Mutations in an antibody Fv modelled against an Arenimonas TonB C-terminal domain-containing protein

The target was a TonB C-terminal domain-containing protein from Arenimonas, possibly one domain of it.

Target sequence: MIAALLLTLATTAAPTGAAPIALVPPPVEQRQYEAWRESVATEACTPGPVSTPAPTYPSAALRHGDAGRVVLGLFVNRCGDVRDAWVAESSGHADIDRAAVRGARKWKTLPPPDGEATAMLRVPITFQFDPGP

Starting Fv, numbered sequentially along each chain: VH: EVQLQESGAELVRPGTSVKMSCKAAGYTFTKFDIGWVKQRPGHGLEWIGDIMPLEGLTNYNEKFKGKATLTADTSSSTAYMQLSSLTSEDSALYYCARENEYSIDALEYWGQGTLVTVSA VL: DIVMTQSPASLSASVGETVTITCRASENIYDYLTWYQQKQGKSPQLLVYNADTLAEGVPSRFSGSGSGTQFSLKINSLQPEDFGSYYCQHADDDTMTFGTGTKLEIK

A model of the two together, with the target as the first chain:
């Protein structure tokens, strides 16, 4: 389910963190990020049940009546821990987008599909006027 | 089990900088924001800013922009705050705190505080 | 920006009494209200989040209530360890504001 969608997102997601060309040695940040992602494939992690609680609805967004759908990209390790999260498609509201990212970082997702050490997921989240449980 | 250990007290001169640390243990460092809070004797609590440790993304209280710089080192599970251009107004107790699992509004675990004293 | 105002600023009470501390927000913050206790010389400790949810390990004599702009912390049957300062707090995604504080002293 999430794992199957994950495979699709991983093949279509562009690498984040492409940086402008530096005037001095190549940007260290891009190589550091790529090395870090490779290290996640072998990091120690503790398996556990899926846990994806809804992100907190920002109070400012509720006061203004802001609602919408945000699509997140998630990078997960072999235990389903979210190791990076970004906004793939904005809701049009910065506070909603930020709340979605902060919520999803705490998630434990399904592990990557058979044999994969990591995965990238594409996860839509809908914020409605009355926050439910 | 969750612990935030802050660095020791600092006695520093005006016009200098100080960098303090907040070492986290007992949880996955990159999953939760770290906030920083100032408390002067006899005063309440004042939010300085917070940091998302993985990306190093920060939010600052406007009053502390240019004064405070927040960073994090995921390899050592340590958050840092640097205060620059110190004045007597910067003498205070500085806490780091980790956000609550269920409510991002709440700071659940607090360090013991780093006392900074700025004196000529 | 949202302003958080507590009352009373200080309060004297005896062990065994019941006290109520209030917090007012300048705008609707729904139930996104947190309470902290700070004993003299110690770090703040989380008591209540989401207006009425007790944090782990907090005795049931504490209770939070309220929504919108008016909130209360009630302490039933005060114990000696309950004296200290109490702060309410709210945060949006990009700002955090503490209340003005309430000092609870032994009578």
């Amino acid at each position: 389910m999430i794992a199957a969608l994950l495979l699709t997102l991983a093949t279509t997601a562009a690498p984040t963190g492409a940086a402008p060309i530096a005037l001095v040695p190549p940007p260290v940040e891009q190589r550091q990020y790529e090395a870090w992602r490779e290290s996640v494939a072998t990091e120690a992690c503790t398996p556990g049940p899926v846990s994806t609680p809804a992100p907190t609805y920002p109070s400012a967004a509720l006061r203004h009546g802001d609602a919408g759908r945000v699509v997140l990209g998630l990078f997960v390790n072999r235990c389903g821990d979210v190791r990076d999260a970004w906004v793939a498609e904005s809701s049009g509201h910065a506070d909603i987008d930020r709340a979605a990212v902060r919520g999803a970082r705490k998630w434990k997702t399904l592990p990557p599909p058979d044999g994969e050490a990591t995965a990238m997921l594409r996860v839509p989240i809908t914020f409605q006027f009355d926050p439910g449980p | 089990e969750v612990q935030l250990q802050e660095s020791g007290a600092e006695l520093v001169r005006p016009g200098t900088s100080v960098k303090m640390s907040c070492k986290a243990a007992g949880y996955t460092f990159t999953k939760f924001d770290i906030g920083w809070v100032k408390q002067r004797p006899g005063h309440g609590l004042e939010w300085i800013g917070d940091i998302m440790p993985l990306e190093g993304l920060t939010n600052y209280n406007e009053k502390f922009k240019g004064k405070a710089t927040l960073t994090a080192d995921t390899s050592s599970s340590t958050a840092y705050m640097q205060l620059s251009s110190l004045t007597s107004e910067d003498s205070a107790l500085y806490y780091c705190a980790r956000e609550n699992e269920y409510s991002i509004d709440a700071l659940e675990y607090w360090g013991q505080g780093t006392l900074v004293t700025v004196s000529a | 920006d949202i302003v958080m105002t507590q009352s009373p600023a200080s309060l004297s009470a005896s062990v065994g009494e019941t006290v109520t501390i209030t917090c007012r927000a300048s705008e609707n913050i729904y139930d996104y209200l947190t309470w902290y206790q700070q004993k003299q010389g110690k770090s703040p400790q989380l008591l209540v989040y989401n207006a009425d949810t007790l944090a782990e390990g907090v005795p049931s004599r504490f209770s939070g209530s309220g929504s919108g702009t008016q909130f209360s912390l009630k302490i039933n049957s005060l114990q000696p360890e309950d004296f200290g300062s109490y702060y309410c707090q709210h945060a949006d995604d990009d700002t955090m504001t503490f209340g003005t504080g309430t000092k609870l002293e032994i009578k």

All structures and binding outcomes here were computed predictions, and none was measured experimentally.

Under VH I104P, in CDR-H3, predicted binding to the target was better. VH Ile104 had packed against target Thr56 and Arg102. Proline kept that packing and added a hydrogen bond from its backbone to Arg102, while VH Asp50 gained a salt bridge with target Arg98. The rigid ring may have held the loop in a shape suited to these helical arginines. The mutation was carried forward.

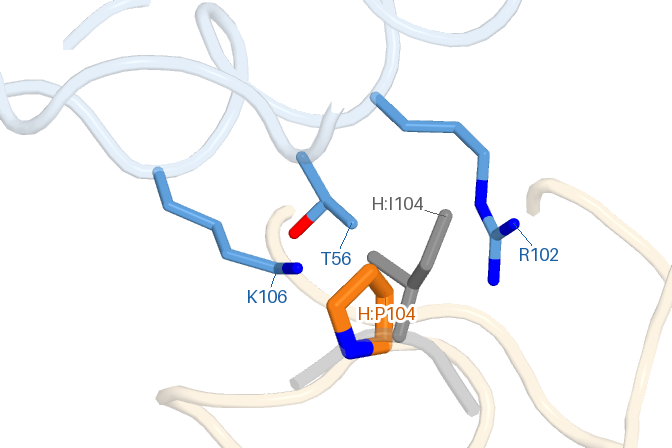
VH I104P is shown with the old side chain in gray, the new one in orange, and target Thr56, Arg102 and Lys106 in blue. Each close-up shows one of several predicted models, with close polar atoms joined by dashes; only those that persist from model to model count as bonds in the text.

The binder was changed by VH P104Q and VL A91L, and predicted binding was impaired. VH Gln104 still lay against target Arg102 but lost the backbone hydrogen bond and the packing on Thr56. In CDR-L3, VL Leu91 formed a backbone hydrogen bond to target Ser59, which alanine had only grazed. Losing the proline plausibly outweighed this gain, although the mutations were not separated. Neither was kept.

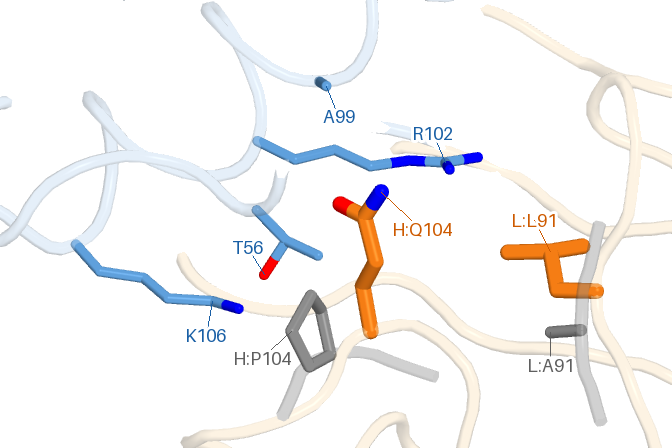
VH P104Q and VL A91L are shown with target Thr56, Ala99, Arg102 and Lys106.

Prediction placed VH K31R with VH E55Y far below the best design so far. VH Lys31 in CDR-H1 had formed a salt bridge with target Asp81. VH Glu55 in CDR-H2 had formed one with target Arg105, despite lying near the like charge of Asp84. Tyrosine could not replace that ion pair, but the variant had no reliable pose from which to assign a cause. It was discarded.

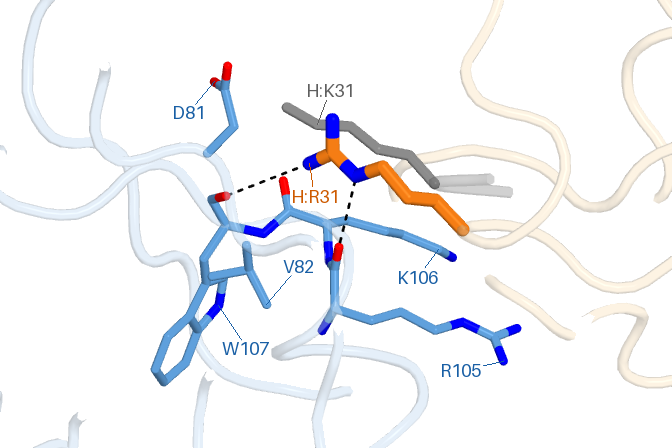
VH K31R is shown with target Asp81, Val82, Arg105, Lys106 and Trp107.

The VH N59Y change in CDR-H2 seemed to do nothing to predicted binding. Asparagine had scarcely reached target Arg98, whereas tyrosine packed against it. Aromatic rings often sit well against arginine, but this contact alone brought no clear benefit, and the variant was not adopted.

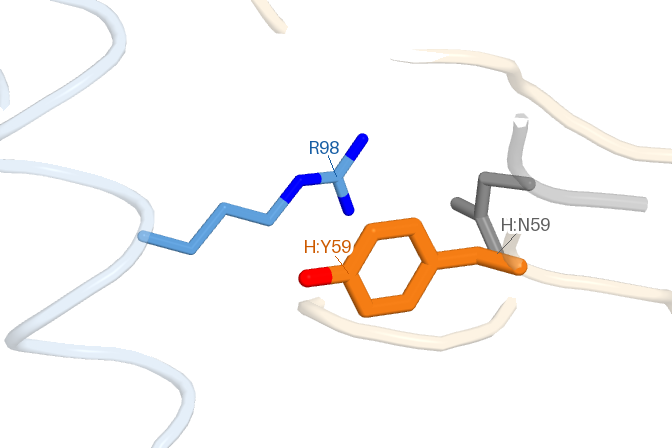
VH N59Y is shown with target Arg98.

The VH T30I and VH P104L variant was predicted to bind the target far worse. VH Thr30 in CDR-H1 had hydrogen-bonded to target Arg83, which an isoleucine side chain cannot do. Leucine removed the proline that had contacted target Thr56 and Arg102. Either loss could have mattered, and no dependable complex was obtained. Both mutations were dropped.

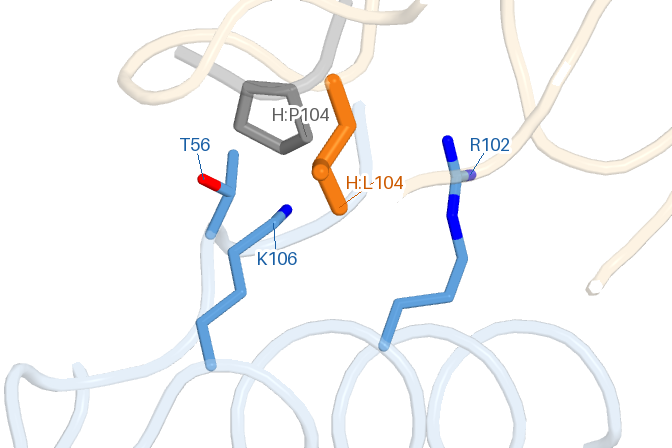
VH P104L is shown with target Thr56, Arg102 and Lys106.

With VH L54W and VL D31Y made together, recognition of the target was predicted to deteriorate sharply. In CDR-H2, VH Leu54 had packed on target Asp84; tryptophan hydrogen-bonded to it and packed on target Trp36. VL residue 31 in CDR-L1 had no stable target contact before or after. Its neighbour, VL Tyr30, however, lost its hydrogen bonds to the backbone of target Leu62 and Arg63 and its packing on Arg63, while VL Tyr32 gained packing on Leu62. This suggested that a disturbed CDR-L1 was the problem. The pair was rejected.

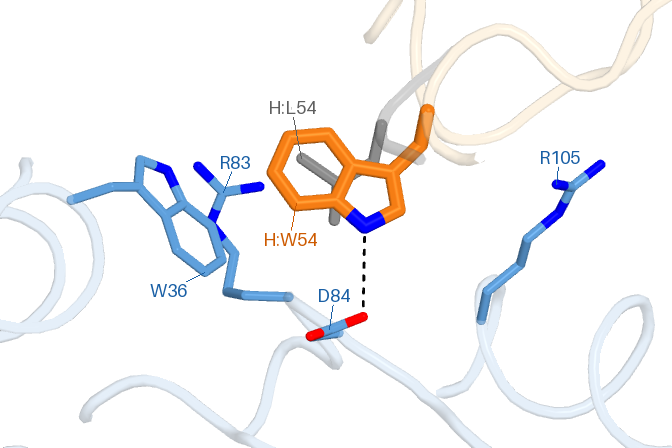
VH L54W is shown with target Trp36, Arg83, Asp84 and Arg105.

Under VH L54E and VH E99Y, predicted binding was far worse. VH Glu99 in CDR-H3 had formed salt bridges with target Arg102 and Lys106, and tyrosine removed the charge they required. The other mutation put an acid where leucine had rested on target Asp84. Both changes looked electrostatically unfavorable, but the modelled complex was too uncertain to confirm either explanation. Neither was retained.

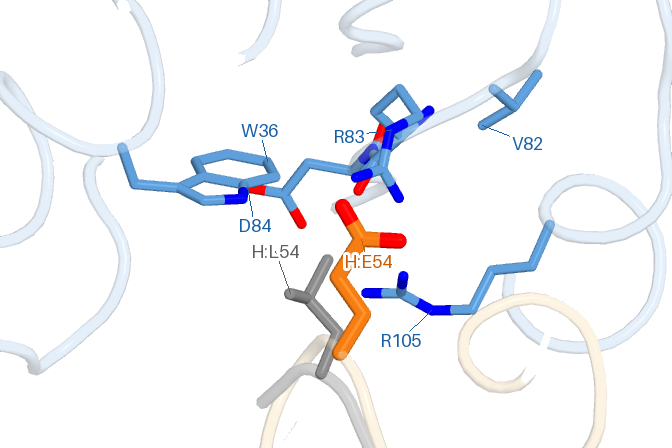
VH L54E, laid onto the earlier design's pose, is shown with target Trp36, Val82, Arg83, Asp84 and Arg105.

The binder was changed by VH E55L and VL I29F, and a large predicted impairment followed. Leucine removed the acid that had paired with target Arg105. Phenylalanine added bulk in CDR-L1, where VL Ile29 had only brushed target Arg63. No credible pose emerged, so the two effects could not be distinguished, and the variant was set aside.

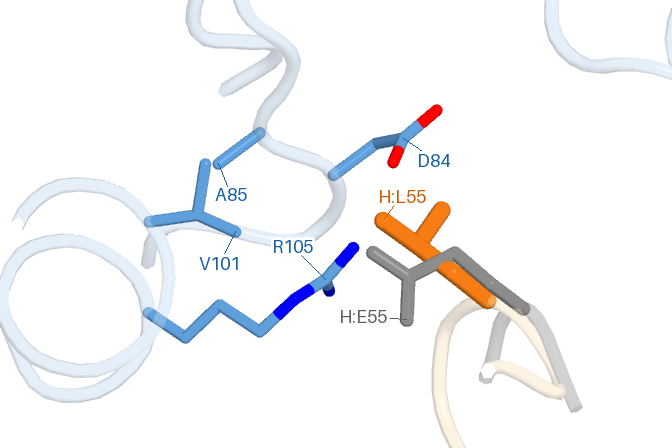
VH E55L, laid onto the earlier design's pose, is shown with target Asp84, Ala85, Val101 and Arg105.

Modelling placed VH D33N with VH Y102K below the best design so far. The salt bridge from VH Asp33 in CDR-H1 to target Arg102 dwindled to a marginal contact. In CDR-H3, VH Tyr102 had grazed target Thr56, and lysine instead grazed target Arg105 as the Fv took a different pose. Both mutations made the binder more positive opposite a basic helix, a likely reason for the decline. Neither was kept.

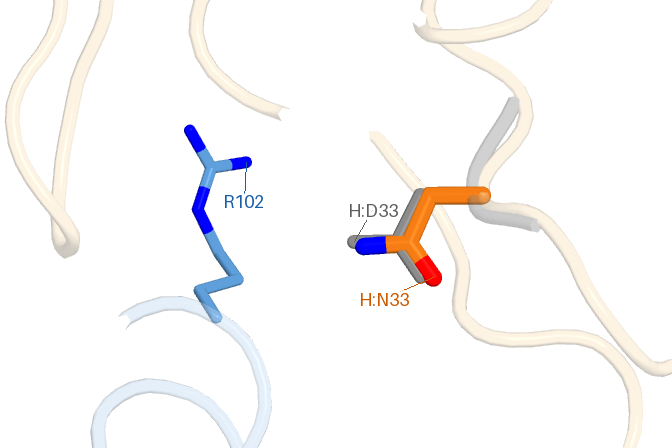
VH D33N is shown with target Arg102, with the old binder laid onto the new pose.

Combining VH N59Y with VL Y32R seemed to help predicted binding. VH Tyr59 again packed on target Arg98. In CDR-L1, VL Arg32 kept the hydrogen bond that tyrosine had made to the backbone of target Tyr57, but gave up packing on Thr56, Tyr57 and Ser59. Because VH N59Y alone had been neutral in the same background, the gain appeared to require VL Y32R, although the contacts did not reveal why. Both mutations were carried forward.

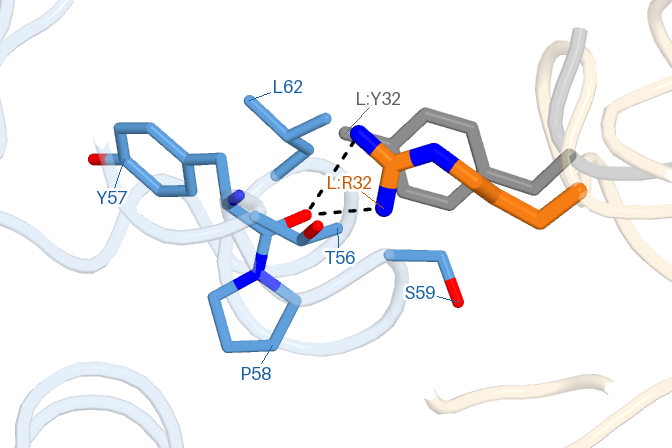
VL Y32R is shown with target Thr56, Tyr57, Pro58, Ser59 and Leu62.

The VH L54W and VL A91G variant was predicted to bind the target better. VH Trp54 kept leucine's packing on target Asp84, hydrogen-bonded to it, and extended onto target Tyr33 and Trp36. VL residue 91 remained in only faint contact with target Ser59. Target Arg105 also gained a hydrogen bond from the backbone of VH Lys31 and a salt bridge with VH Glu99. The indole, both aromatic and a hydrogen-bond donor, appeared to suit this patch, though its effect was not isolated. Its earlier poor showing may have reflected VL D31Y or the different background. Both mutations were retained.

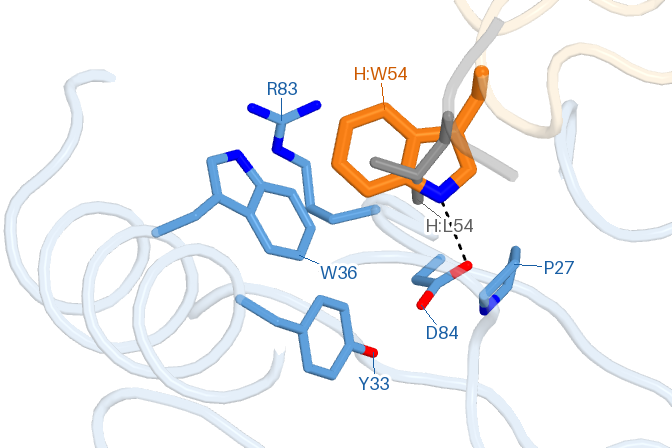
VH L54W is shown with target Pro27, Tyr33, Trp36, Arg83 and Asp84.

With VH M52E and VL D93N, recognition of the target was expected to deteriorate markedly. In CDR-H2, VH residue 52 traded packing on target Arg98 for a salt bridge with Arg105, which lost its bonds to VH Lys31 and Glu99. In CDR-L3, VL Asn93 gave up aspartate's salt bridge with target Arg98, though it made new hydrogen bonds to Asp95 and Arg102. VL Asp92 also lost its ion pair with target Arg63. The new acid may have competed with existing partners for Arg105. The variant was discarded.

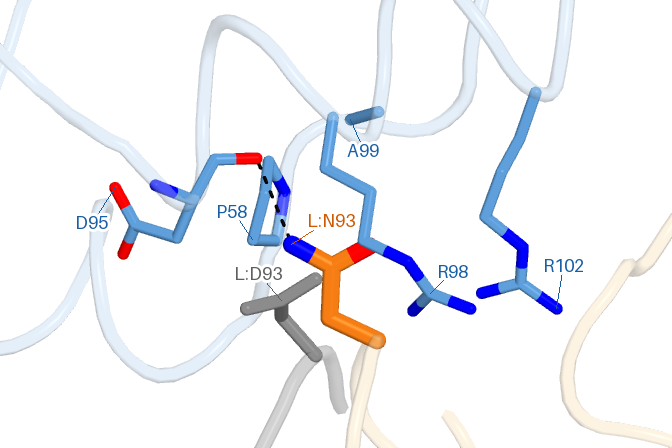
VL D93N is shown with target Pro58, Asp95, Arg98, Ala99 and Arg102.

Under VH Y59Q, predicted binding was worse. Glutamine still packed on target Arg98, but hydrogen bonds were lost from the VH Lys31 backbone to target Arg105 and from VL Asp92 to target Ser59. The ring, neutral when first introduced, may have helped to seat the Fv in this later background. Tyrosine was kept.

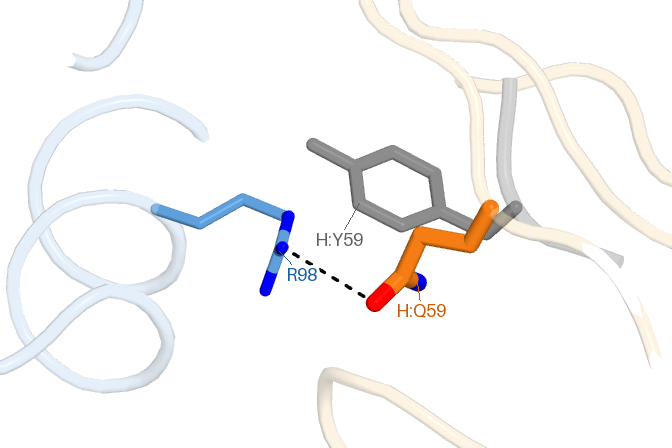
VH Y59Q is shown with target Arg98.

The binder was changed by VH E55I and VL H90S, and predicted binding was greatly impaired. VH Glu55 by then made only glancing contact with target Ala85, Val101 and Arg105, and isoleucine packed on target Leu23 instead. In CDR-L3, VL Ser90 lost histidine's hydrogen bond to target Ser59, probably because it was too short. VL Tyr30 again lost its bonds to the backbone of target Leu62 and Arg63. The added hydrophobic contact evidently did not compensate, and both mutations were dropped.

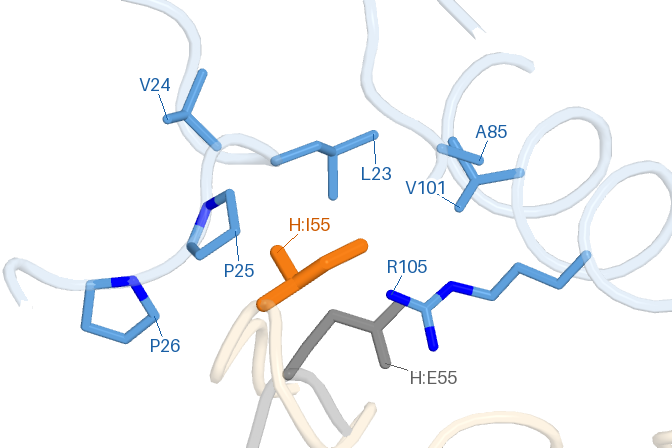
VH E55I is shown with target Leu23, Ala85, Val101 and Arg105.

Prediction placed VH N100E with VL D93G above the best design so far. VH residue 100 in CDR-H3 stayed at the fringe of target Lys106, while the backbone of VH Glu101 gained a hydrogen bond to that lysine. VL Gly93 kept the backbone hydrogen bond to target Arg98 but shed aspartate's packing and salt bridge. VL Asp92 exchanged its bonds to target Ser59 and Arg63 for a backbone-to-backbone bond with Ala60, and VL Asp94 approached the like-charged target Asp95. Extra negative charge near Lys106 or a more pliable CDR-L3 may have helped, but the mixed contacts gave no clear explanation. Both mutations were carried forward.

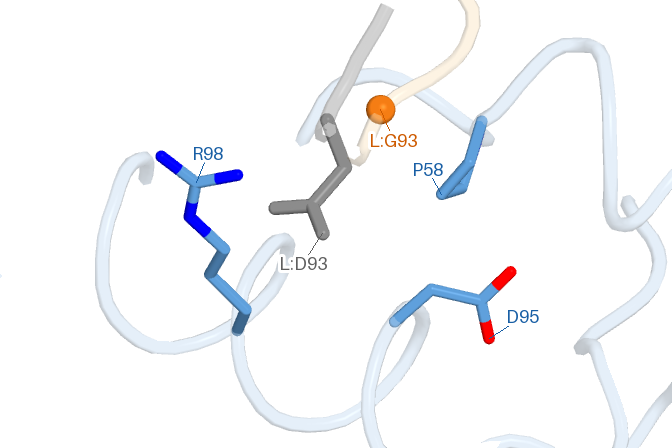
VL D93G is shown with target Pro58, Asp95 and Arg98.

The VH E101P and VH P104I changes seemed to hurt predicted binding severely. The pose shifted, and VH Pro101 packed on target Arg105 in place of the earlier backbone bond to Lys106. VH Ile104 made no lasting contact, forfeiting target Thr56 and Arg102. Moving the proline within CDR-H3 probably reshaped the loop. Neither mutation was kept.

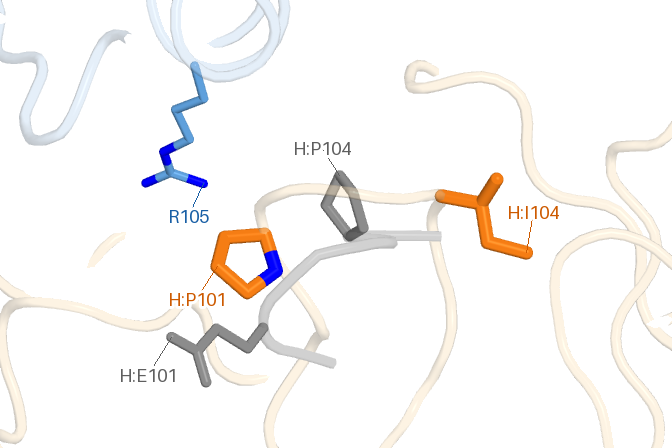
VH E101P and VH P104I are shown with target Arg105, with the old binder laid onto the new pose.

The VH T30R and VL H90Y variant was predicted to bind the target far worse. VH Thr30 had lightly touched target Arg105, whereas arginine bonded to the backbone of target Arg83 and formed a salt bridge with Asp84, which lost its hydrogen bond to VH Trp54. VL Tyr90 packed on target Ser59 without histidine's hydrogen bond. Also lost were the VH Asp50 salt bridge with target Arg98 and the VL Asn28 backbone bond to target Arg63. The new contacts appeared to displace more useful ones, and the variant was rejected.

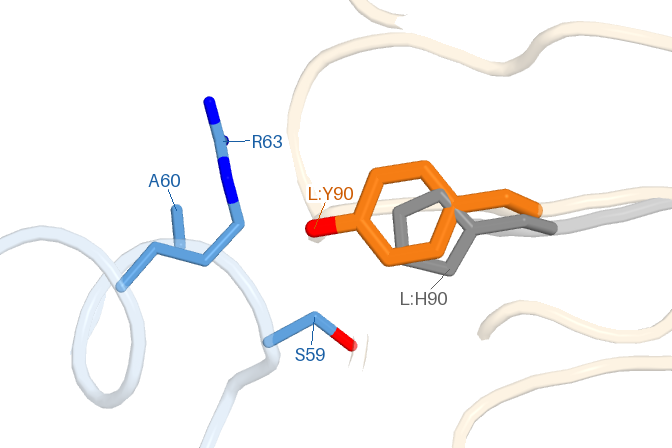
VL H90Y is shown with target Ser59, Ala60 and Arg63.

The best design overall carried VH L54W, N59Y, N100E and I104P with VL Y32R, A91G and D93G. It was predicted to bind far better than the starting Fv, and its interface was modelled with confidence.

Final Fv: VH: EVQLQESGAELVRPGTSVKMSCKAAGYTFTKFDIGWVKQRPGHGLEWIGDIMPWEGLTYYNEKFKGKATLTADTSSSTAYMQLSSLTSEDSALYYCAREEEYSPDALEYWGQGTLVTVSA VL: DIVMTQSPASLSASVGETVTITCRASENIYDRLTWYQQKQGKSPQLLVYNADTLAEGVPSRFSGSGSGTQFSLKINSLQPEDFGSYYCQHGDGDTMTFGTGTKLEIK

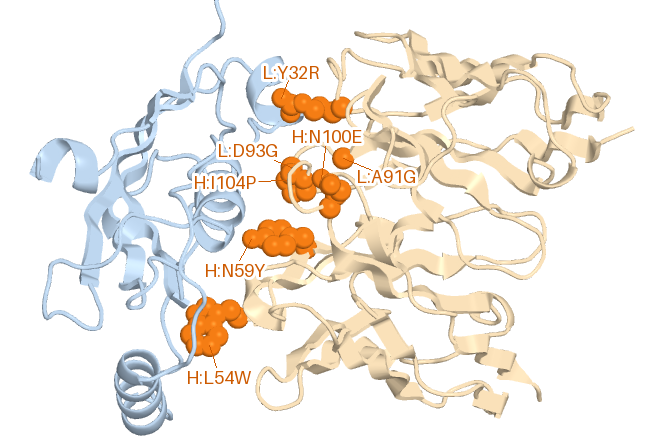
The whole final complex is shown with the target in pale blue, the binder in pale orange, and side chains that differ from the start as orange spheres.

The predictions favored a binder that met the target's basic helix (Arg98, Arg102, Arg105 and Lys106) with acids at VH 33, 50 and 99. They also favored proline at VH 104 against target Thr56 and Arg102, methionine at VH 52 and tyrosine at VH 59 against Arg98, and tryptophan at VH 54 against Tyr33, Trp36 and Asp84. The target stretch from Tyr57 to Arg63 was best served by hydrogen bonds, with VL Tyr30 and Arg32 reaching its backbone and VL His90 reaching Ser59. Glycine was accommodated at VL 91 and 93.

The predictions disfavored replacing VH Pro104, Glu55 or Thr30 or VL His90, neutralizing VH Asp33 or Glu99, placing acids at VH 52 or 54, and adding bulk at VL 29 or 31. These cautions came from paired mutations, so individual responsibility remained uncertain. In general, the predictions favored new contacts only where the salt bridges to the basic helix and the CDR-L1 bonds to the target backbone were preserved.